Biochemist: What is the target, and where does the binder sit?

Structural biologist: It is a PTS EIIA type-2 domain-containing protein from Veillonella, possibly just one domain of it. The site spans strands, helices and loops, mixing hydrophobic and polar side chains. None of these binders has been made or assayed; structures and binding effects alike are predictions.

Biochemist: The target sequence is: MKITDLLKPQSILLNASPTNKADAIYTLGDLMDKGGNLSDKAEYLEAVFAREESGSTGLGDGIATPHAKSAGVKEAGLAAMVVPNGVDFEALDGQPSRLFFMIAAPEGAAIM

The starting binder, a nanobody, is: EVQLVESGGGLVQAGGSLRLSCVASGISSNDLIYAWYRQPPGNERDWVATILIGLPAYADSVKGRFTVSRDNAKNTLYLQMNSLEPEDTATYYCWDSFDIIWGQGTLVTVSS

This is the structural model for those sequences.
């Protein structure tokens, strides 16, 4: 499965300027919601923040992938955001994150 | 039951190679983000590598020596470890990022 198979145009923001990790997650949540994948955006984002407490989803080389399974997700989806100036996402390699893919999945399901 | 099962650990001489496997089942089947961590004796668990939808990322200490990959048809994550050094000695753990699930670990011992 290619990442582009889940990504809708309305869930893409190519020039974003979030100021911190939480702002980046909220911005991605809005993009995800535009894709129609969420039944409850607040519940999904609570799950994303809770997941971040278990370890950073900032991979490295400027890439971050906030994600969670949640009952607030009705259909698996993807949001993408480019932050040209970078934002500190507590990445595993210590670099700022510039390319974001947020991944949402229904609770109890494997993502295909 | 057990969702992640590591195997392939053992004793190897410095300069040698090992390939670790991690079979995912149950709720960990077909997830998109997995990682390898390692815990040297008496130390904290350290990040080694992550694979996101086929995109790998590595800790600086293993770049160029280790390769992470995934066989989606077999729900199996691999860690190919080449040019092993005594400091690579650790218990290696597979991790499912979406479900926050650890495997039981497989011991790798690198002798000088």
């Amino acid at each position: 499965m290619k990442i582009t198979d889940l990504l809708k145009p309305q869930s893409i923001l190519l020039n974003a300027s979030p100021t911190n990790k939480a702002d980046a997650i909220y911005t991605l949540g809005d993009l995800m919601d535009k894709g129609g994948n969420l039944s409850d955006k607040a519940e999904y984002l609570e799950a994303v923040f809770a997941r971040e407490e278990s370890g950073s989803t900032g991979l490295g080389d400027g890439i971050a992938t906030p994600h969670a399974k949640s009952a607030g997700v009705k259909e698996a989806g993807l949001a993408a955001m480019v932050v040209p100036n970078g934002v500190d996402f507590e990445a595993l390699d210590g670099q700022p994150s510039r390319l974001f893919f947020m991944i949402a999945a229904p609770e109890g399901a494997a993502i295909m | 039951e057990v969702q992640l099962v590591e195997s392939g650990g053992g004793l190897v001489q410095a300069g040698g190679s090992l390939r670790l496997s991690c079979v995912a089942s149950g709720i960990s089947s077909n997830d998109l983000i997995y990682a390898w961590y390692r815990q040297p004796p008496g130390n904290e668990r350290d990040w080694v590598a992550t694979i996101l939808i086929g995109l790998p990322a590595y800790a600086d200490s293993v770049k160029g020596r280790f390769t992470v990959s995934r066989d989606n048809a077999k729900n199996t994550l691999y860690l190919q470890m080449n040019s092993l050094e005594p400091e690579d000695t650790a218990t290696y753990y597979c991790w499912d990022s979406f479900d926050i699930i650890w495997g039981q670990g497989t011991l790798v011992t690198v002798s000088s």

Numbering is sequential along each chain, with no antibody scheme. What happens with the binder swaps Ile27→Arg in CDR1 and Phe98→Tyr in CDR3?

Structural biologist: Predicted affinity falls sharply. Binder Ile27 originally grazes target Lys69, while Phe98 rests against target His67, Ala68, Lys69 and Ile103. The variant has no reliable pose. Charge repulsion or a buried hydroxyl could be responsible, but the swaps cannot be separated.

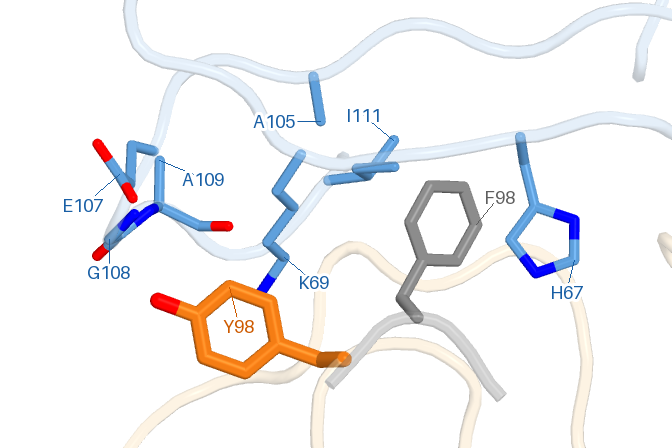
Phe98→Tyr is overlaid on the earlier pose, with the old side chain gray, the new one orange, and target residues including His67 and Lys69 blue. Throughout, dashed lines are the polar contacts of just the one model drawn; the text follows the consensus of the predictions, so the two can differ.

Biochemist: What about Ser97→Pro in CDR3?

Structural biologist: It scores far below the start. Serine hydrogen-bonds to target Arg51 and His67, with its backbone also engaging Arg51. Proline leaves no dependable pose, perhaps because it removes the hydroxyl and constrains the loop.

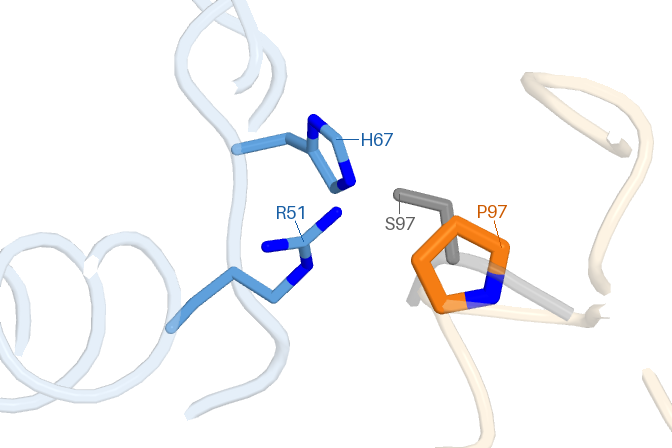
Ser97→Pro is overlaid on the earlier pose beside target Arg51 and His67.

Biochemist: And Phe98→Ser?

Structural biologist: This is predicted to diminish binding greatly, and no convincing complex forms. Serine is probably too small and polar to replace the ring against target His67 and Ile103.

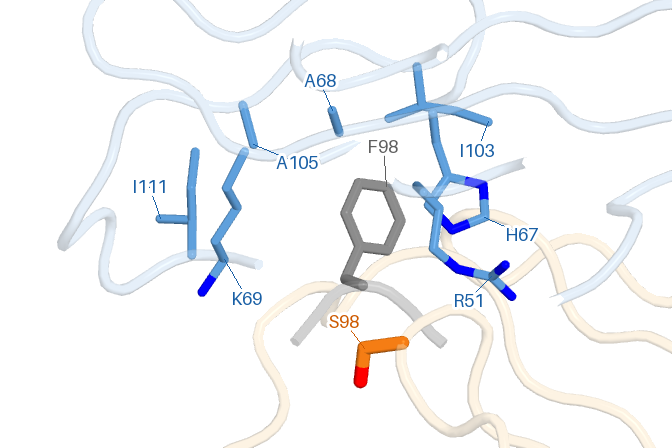
Phe98→Ser appears among target His67, Ala68, Lys69 and Ile103.

Biochemist: How do Ile33→Glu in CDR1 and Ile100→Gln in CDR3 fare?

Structural biologist: The modelled interface improves, making this the parent sequence for further swaps. Position 33 trades packing against target His67 and Ile103 for a hydrogen bond to Thr65. Position 100 stays against target Arg51 and turns its Ser54 contact into a hydrogen bond. Binder Trp47 also gains target Gly60, while binder Leu52 and Leu55 reach target Phe101. Polar partners plausibly suit those target hydroxyls, though neither swap earns the credit alone.

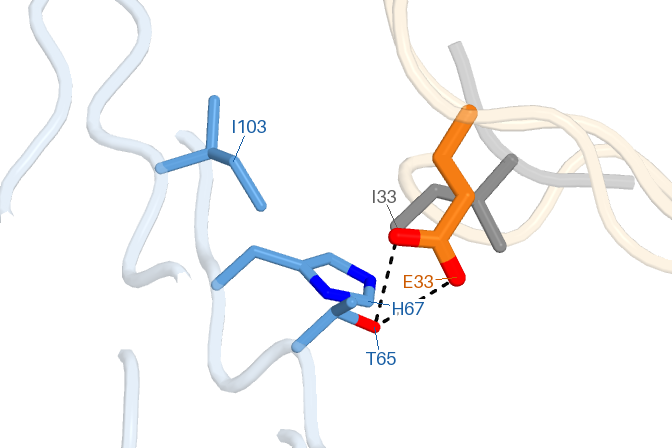
Ile33→Glu is shown with target Thr65, His67 and Ile103.

Biochemist: What does Ile53→Trp do in CDR2?

Structural biologist: Predicted affinity drops steeply. Isoleucine nestles against target Met1, Lys2 and Ile3. With tryptophan the binder cannot be placed reliably, suggesting that the large ring does not fit.

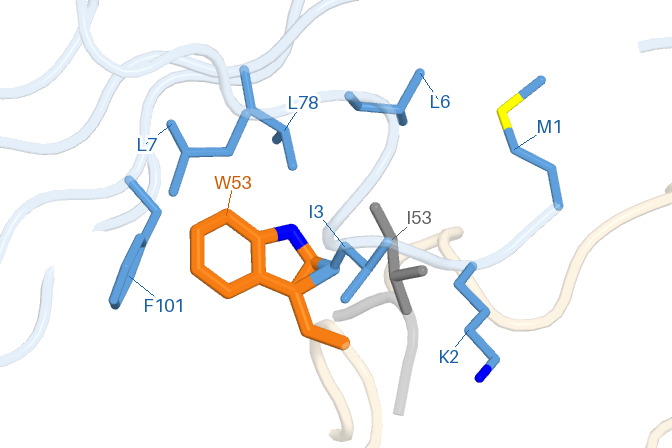
Ile53→Trp appears near target Met1, Lys2, Ile3 and Leu6.

Biochemist: And Leu55→Phe in the same loop?

Structural biologist: The variant scores far below the parent sequence. Leucine touches target Ile3 and Phe101, whereas phenylalanine yields no trustworthy pose. Its rigid ring may be hard to accommodate in this version of the interface.

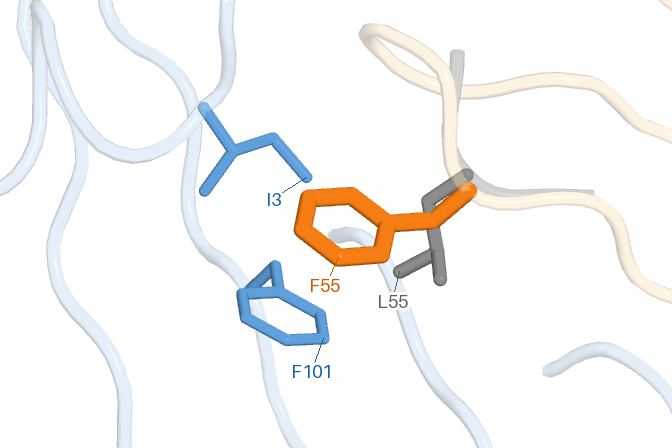
Leu55→Phe is overlaid on the earlier pose near target Ile3 and Phe101.

Biochemist: What comes of Asn30→Ser in CDR1?

Structural biologist: It is predicted to diminish binding. Asparagine brushes target Ile111 and Met112, while serine finds no lasting partner. Binder Asp31 also loses its salt bridge to target Lys69, and binder Trp47 leaves target Gly60, so the cost may be indirect.

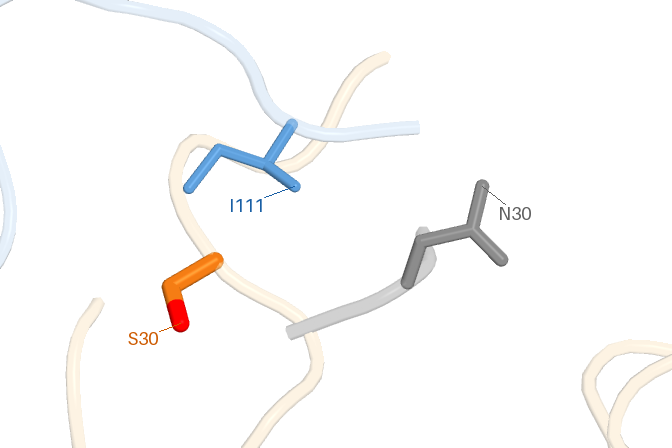
Asn30→Ser appears near target Ile111, with the old binder overlaid on the new pose.

Biochemist: How about Leu52→Asn in CDR2 together with Phe98→Tyr?

Structural biologist: The modelled interface deteriorates badly, leaving no credible pose. In the parent sequence, Leu52 lies against target Ile3, Phe101 and Ile103, and Phe98 meets its original partners plus target Ala105. Both swaps add polarity to largely nonpolar contacts, so either could be costly.

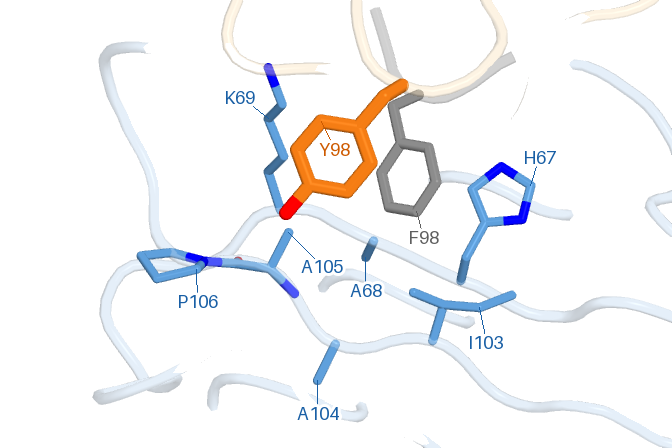
Phe98→Tyr is overlaid on the earlier pose among target His67, Ala68, Ile103 and Ala105.

Biochemist: And Gly54→Asp in CDR2?

Structural biologist: Predicted affinity rises, and the swap is kept. Glycine has no stable contact, but aspartate lies against target Lys2 and hydrogen-bonds to the backbone of Ile3. A carboxylate is a good acceptor for a backbone NH, which may explain the gain.

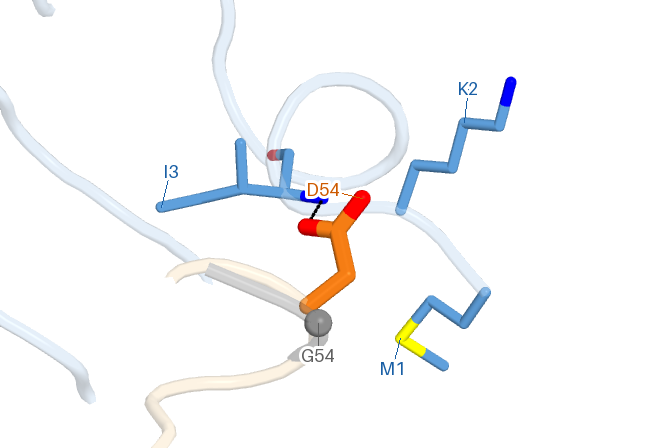
Gly54→Asp is shown beside target Met1, Lys2 and Ile3.

Biochemist: What about Ile53→Gly with Tyr58→Phe, both in CDR2?

Structural biologist: Together they score far below the parent sequence. Glycine gives up target Met1, Lys2 and Ile3, and binder Asp54 loses its hydrogen bond. Position 58, previously unengaged, just reaches target Asp61, and binder Leu32 picks up target Ile3. Losing the isoleucine seems the likelier cause, though this pair cannot establish that.

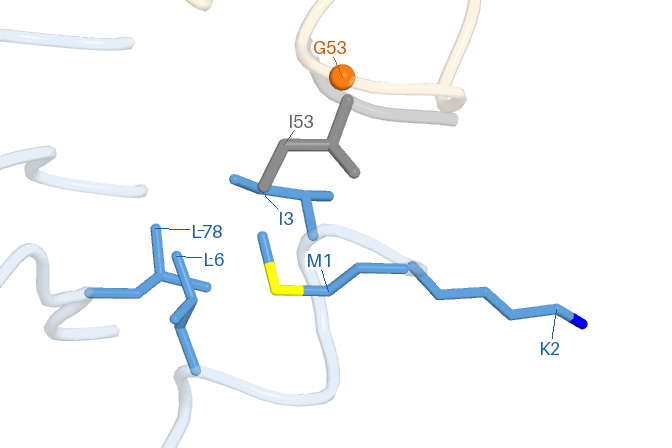
Ile53→Gly appears with target Met1, Lys2, Ile3, Leu6 and Leu78.

Biochemist: What does Asn30→Ser do in the current parent sequence?

Structural biologist: Here it is predicted to boost binding greatly, and it carries forward. Position 30 merely exchanges faint contact with target Ala110 and Ile111 for faint contact with Ala105. However, binder Gly26 and Ser28 form backbone-to-backbone hydrogen bonds with target Met112 and Ala110, respectively, and Ser28 also leans on Met112. This pairing apparently outweighs losing the salt bridges from binder Asp31 and Lys63 to target Lys69 and Asp61, along with binder Trp47's contact with target Leu92. The same swap now has the opposite effect, with Asp54 the only difference in its background.

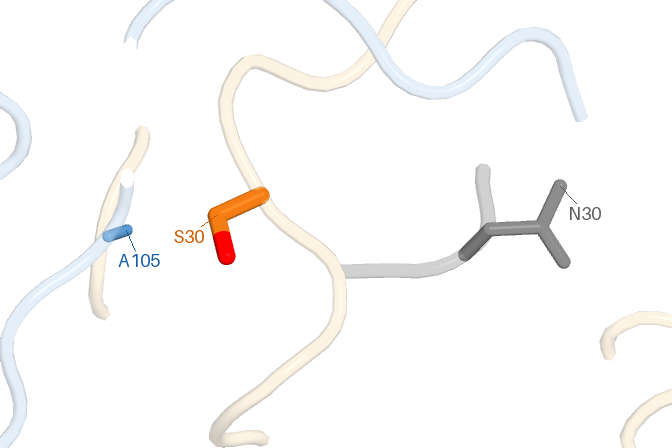
Asn30→Ser appears near target Ala105, with the old binder overlaid on the new pose.

Biochemist: And Leu32→Pro in CDR1?

Structural biologist: The modelled interface deteriorates. Leucine contacts target Ile103, whereas proline meets Ile111. Binder Asp31 regains its salt bridge, and binder Ser30 and Arg70 reach the target's tail, but the Gly26 and Ser28 backbone pairing disappears. Proline may bend the loop out of register.

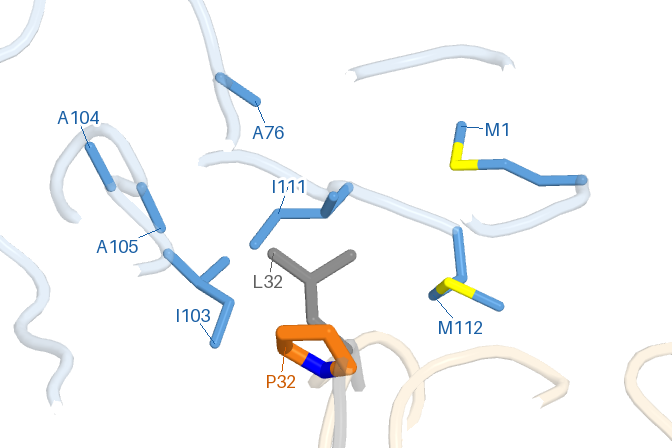
Leu32→Pro is shown with target Ile103, Ile111 and Met112.

Biochemist: How does Ile53→Phe fare?

Structural biologist: Predicted affinity falls a long way. The ring keeps target Met1, Ile3, Leu6 and Leu78 but loses Lys2. Although CDR3 gains contacts, the CDR1 backbone pairing breaks, suggesting that a different shape here shifts how the whole binder sits.

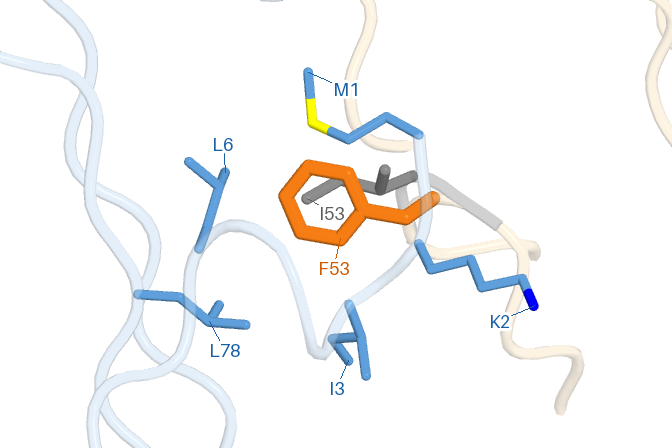
Ile53→Phe appears among target Met1, Lys2, Ile3, Leu6 and Leu78.

Biochemist: What about Ser97→Pro in this background?

Structural biologist: It scores below the parent sequence. Proline retains serine's backbone hydrogen bonds to target Arg51 and His67 and presses against His67. Binder Asp31, Phe98 and Asp99 gain contacts with target Lys69, but these apparently cannot offset losing the CDR1 backbone pairing.

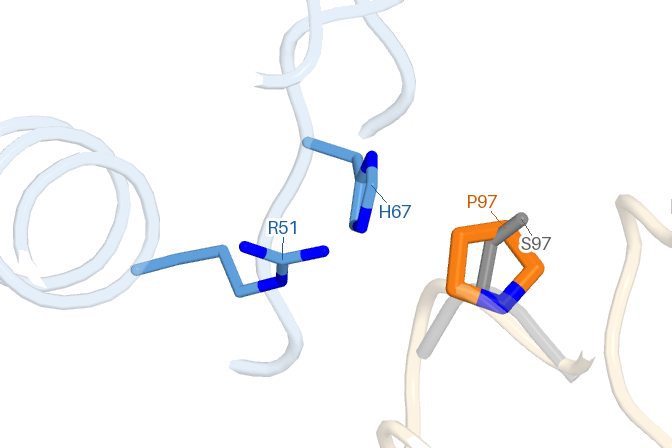
Ser97→Pro is shown beside target Arg51 and His67.

Biochemist: And Ser28→Arg with Tyr34→Gly, both in CDR1?

Structural biologist: The pair is predicted to diminish binding severely. Ser28 bonds to target Ala110 and touches Met112, which binder Tyr34 also skims. The variant has no reliable pose. Arginine might crowd the target's tail, or glycine might loosen the binder's structure.

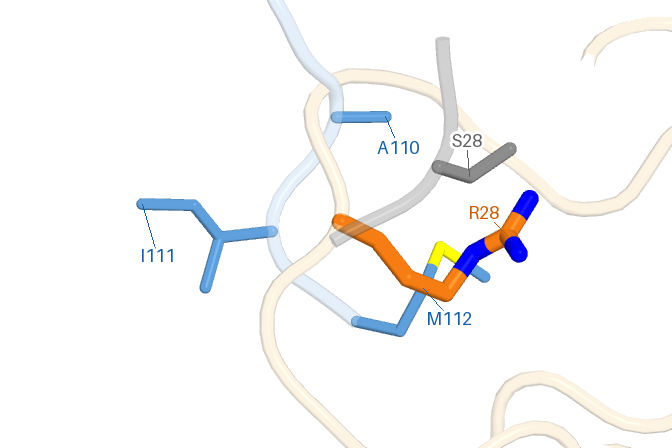
Ser28→Arg is overlaid on the earlier pose near target Ala110, Ile111 and Met112.

Biochemist: What happens with Gly26→Glu in CDR1?

Structural biologist: The modelled interface deteriorates markedly. Glycine's backbone bond to target Met112 vanishes, and glutamate finds no steady partner. Binder Ser28 loses its contacts and Ser29 its bond to target Lys69, despite gains in CDR3. Glycine may permit a backbone shape that glutamate disfavors.

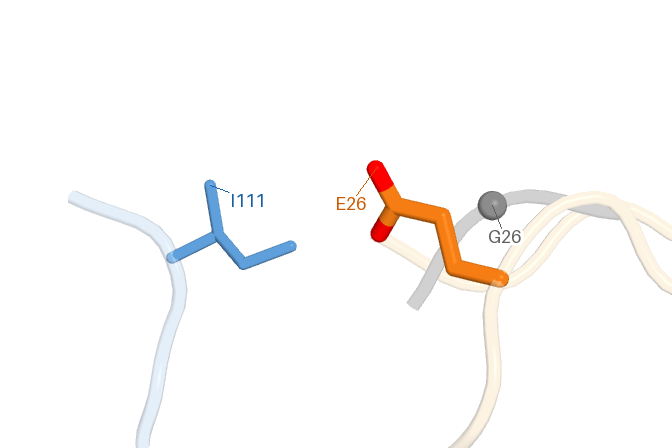
Gly26→Glu appears near target Ile111.

Biochemist: And Ile53→Leu?

Structural biologist: That variant scores far below the parent sequence. Leucine keeps target Met1, Lys2, Ile3 and Leu6 but misses Leu78, and the CDR1 backbone pairing is lost again. Since the side chains are isomers, branching seems to matter beyond size or hydrophobicity.

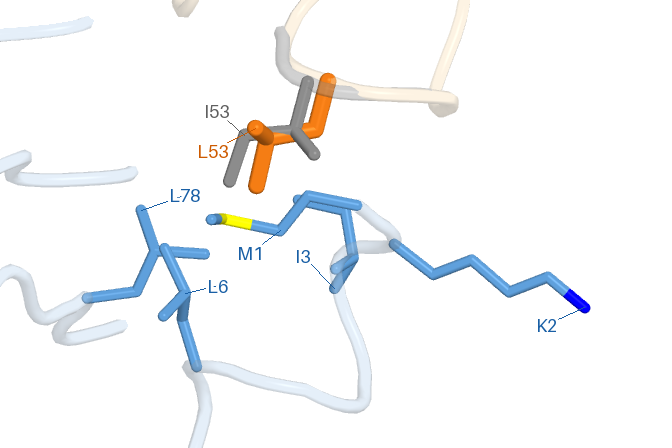
Ile53→Leu is shown with target Met1, Lys2, Ile3, Leu6 and Leu78.

Biochemist: What does Ala57→Leu do in CDR2?

Structural biologist: Predicted affinity rises, and this becomes the parent sequence. Alanine only grazes target Ile63, while leucine settles against target Phe101. The longer side chain probably buries more of that hydrophobic surface.

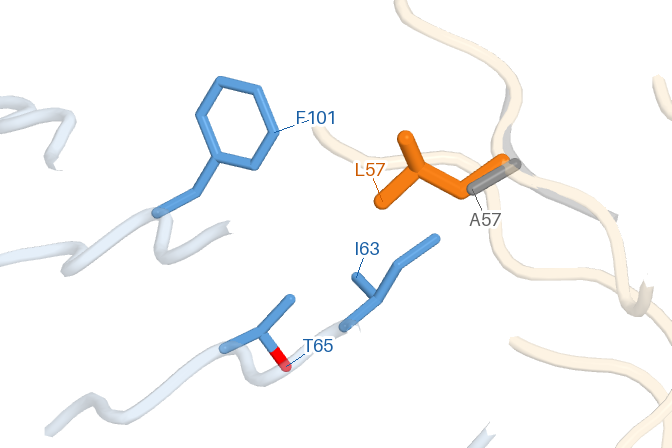
Ala57→Leu appears with target Ile63, Thr65 and Phe101.

Biochemist: How does Leu55→Phe fare now?

Structural biologist: Predicted affinity is essentially unchanged, so leucine stays. Phenylalanine keeps target Ile3 but loses Phe101, while binder Leu52 gains target Thr65. The contacts do not explain why the ring is tolerated in this background.

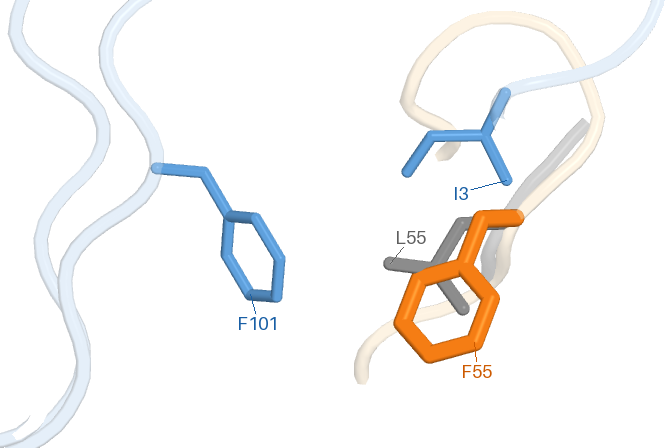
Leu55→Phe is shown beside target Ile3 and Phe101.

Biochemist: Which design comes out best overall?

Structural biologist: The one carrying Asn30→Ser, Ile33→Glu, Gly54→Asp, Ala57→Leu and Ile100→Gln. It scores far above the start, with a confidently modelled interface. Its sequence is: EVQLVESGGGLVQAGGSLRLSCVASGISSSDLEYAWYRQPPGNERDWVATILIDLPLYADSVKGRFTVSRDNAKNTLYLQMNSLEPEDTATYYCWDSFDQIWGQGTLVTVSS

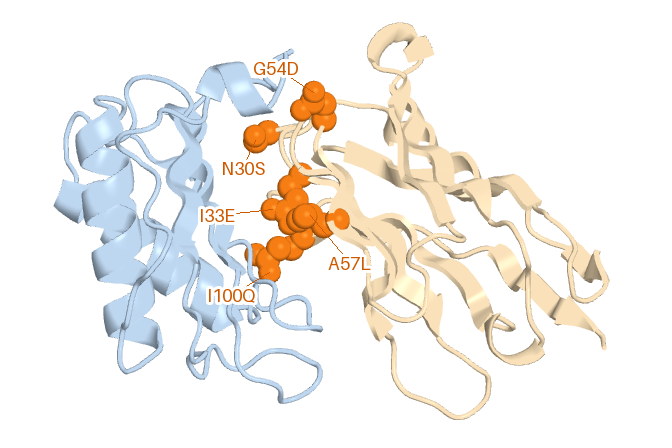
The final complex shows the target in pale blue and the binder in pale orange, with side chains that differ from the start as orange spheres.

Biochemist: So what does this target want from a binder?

Structural biologist: The predictions favor a hydrophobic core with well-placed polar partners around it. Binder Leu32, Leu52, Leu55 and Leu57 cover the patch formed by target Ile3, Phe101 and Ile103, while binder Trp47 and Thr50 meet the loop around target Leu59. Position 53 favors isoleucine against the target's N-terminus and Leu78, and position 98 favors phenylalanine beside target His67 and Ile103.

For hydrogen bonds, they favor binder Glu33, Asp54 and Gln100, facing target Thr65, the Ile3 backbone and Ser54, respectively. The binder's backbone contributes too: Ser97 engages target Arg51 and His67, Ser29 engages target Lys69, and Ser28 pairs with target Ala110. Ser30 is favored once Asp54 is present, and Gly26 seems worth keeping, although its bond to target Met112 is not evident in the final model.

They disfavor reshaping binder Ile53, shrinking Phe98 to serine, putting glutamate at 26, or introducing proline at 32 or 97. They also argue against trading the CDR1 backbone pairing for salt bridges to target Lys69, since every variant making that exchange scores below its parent sequence.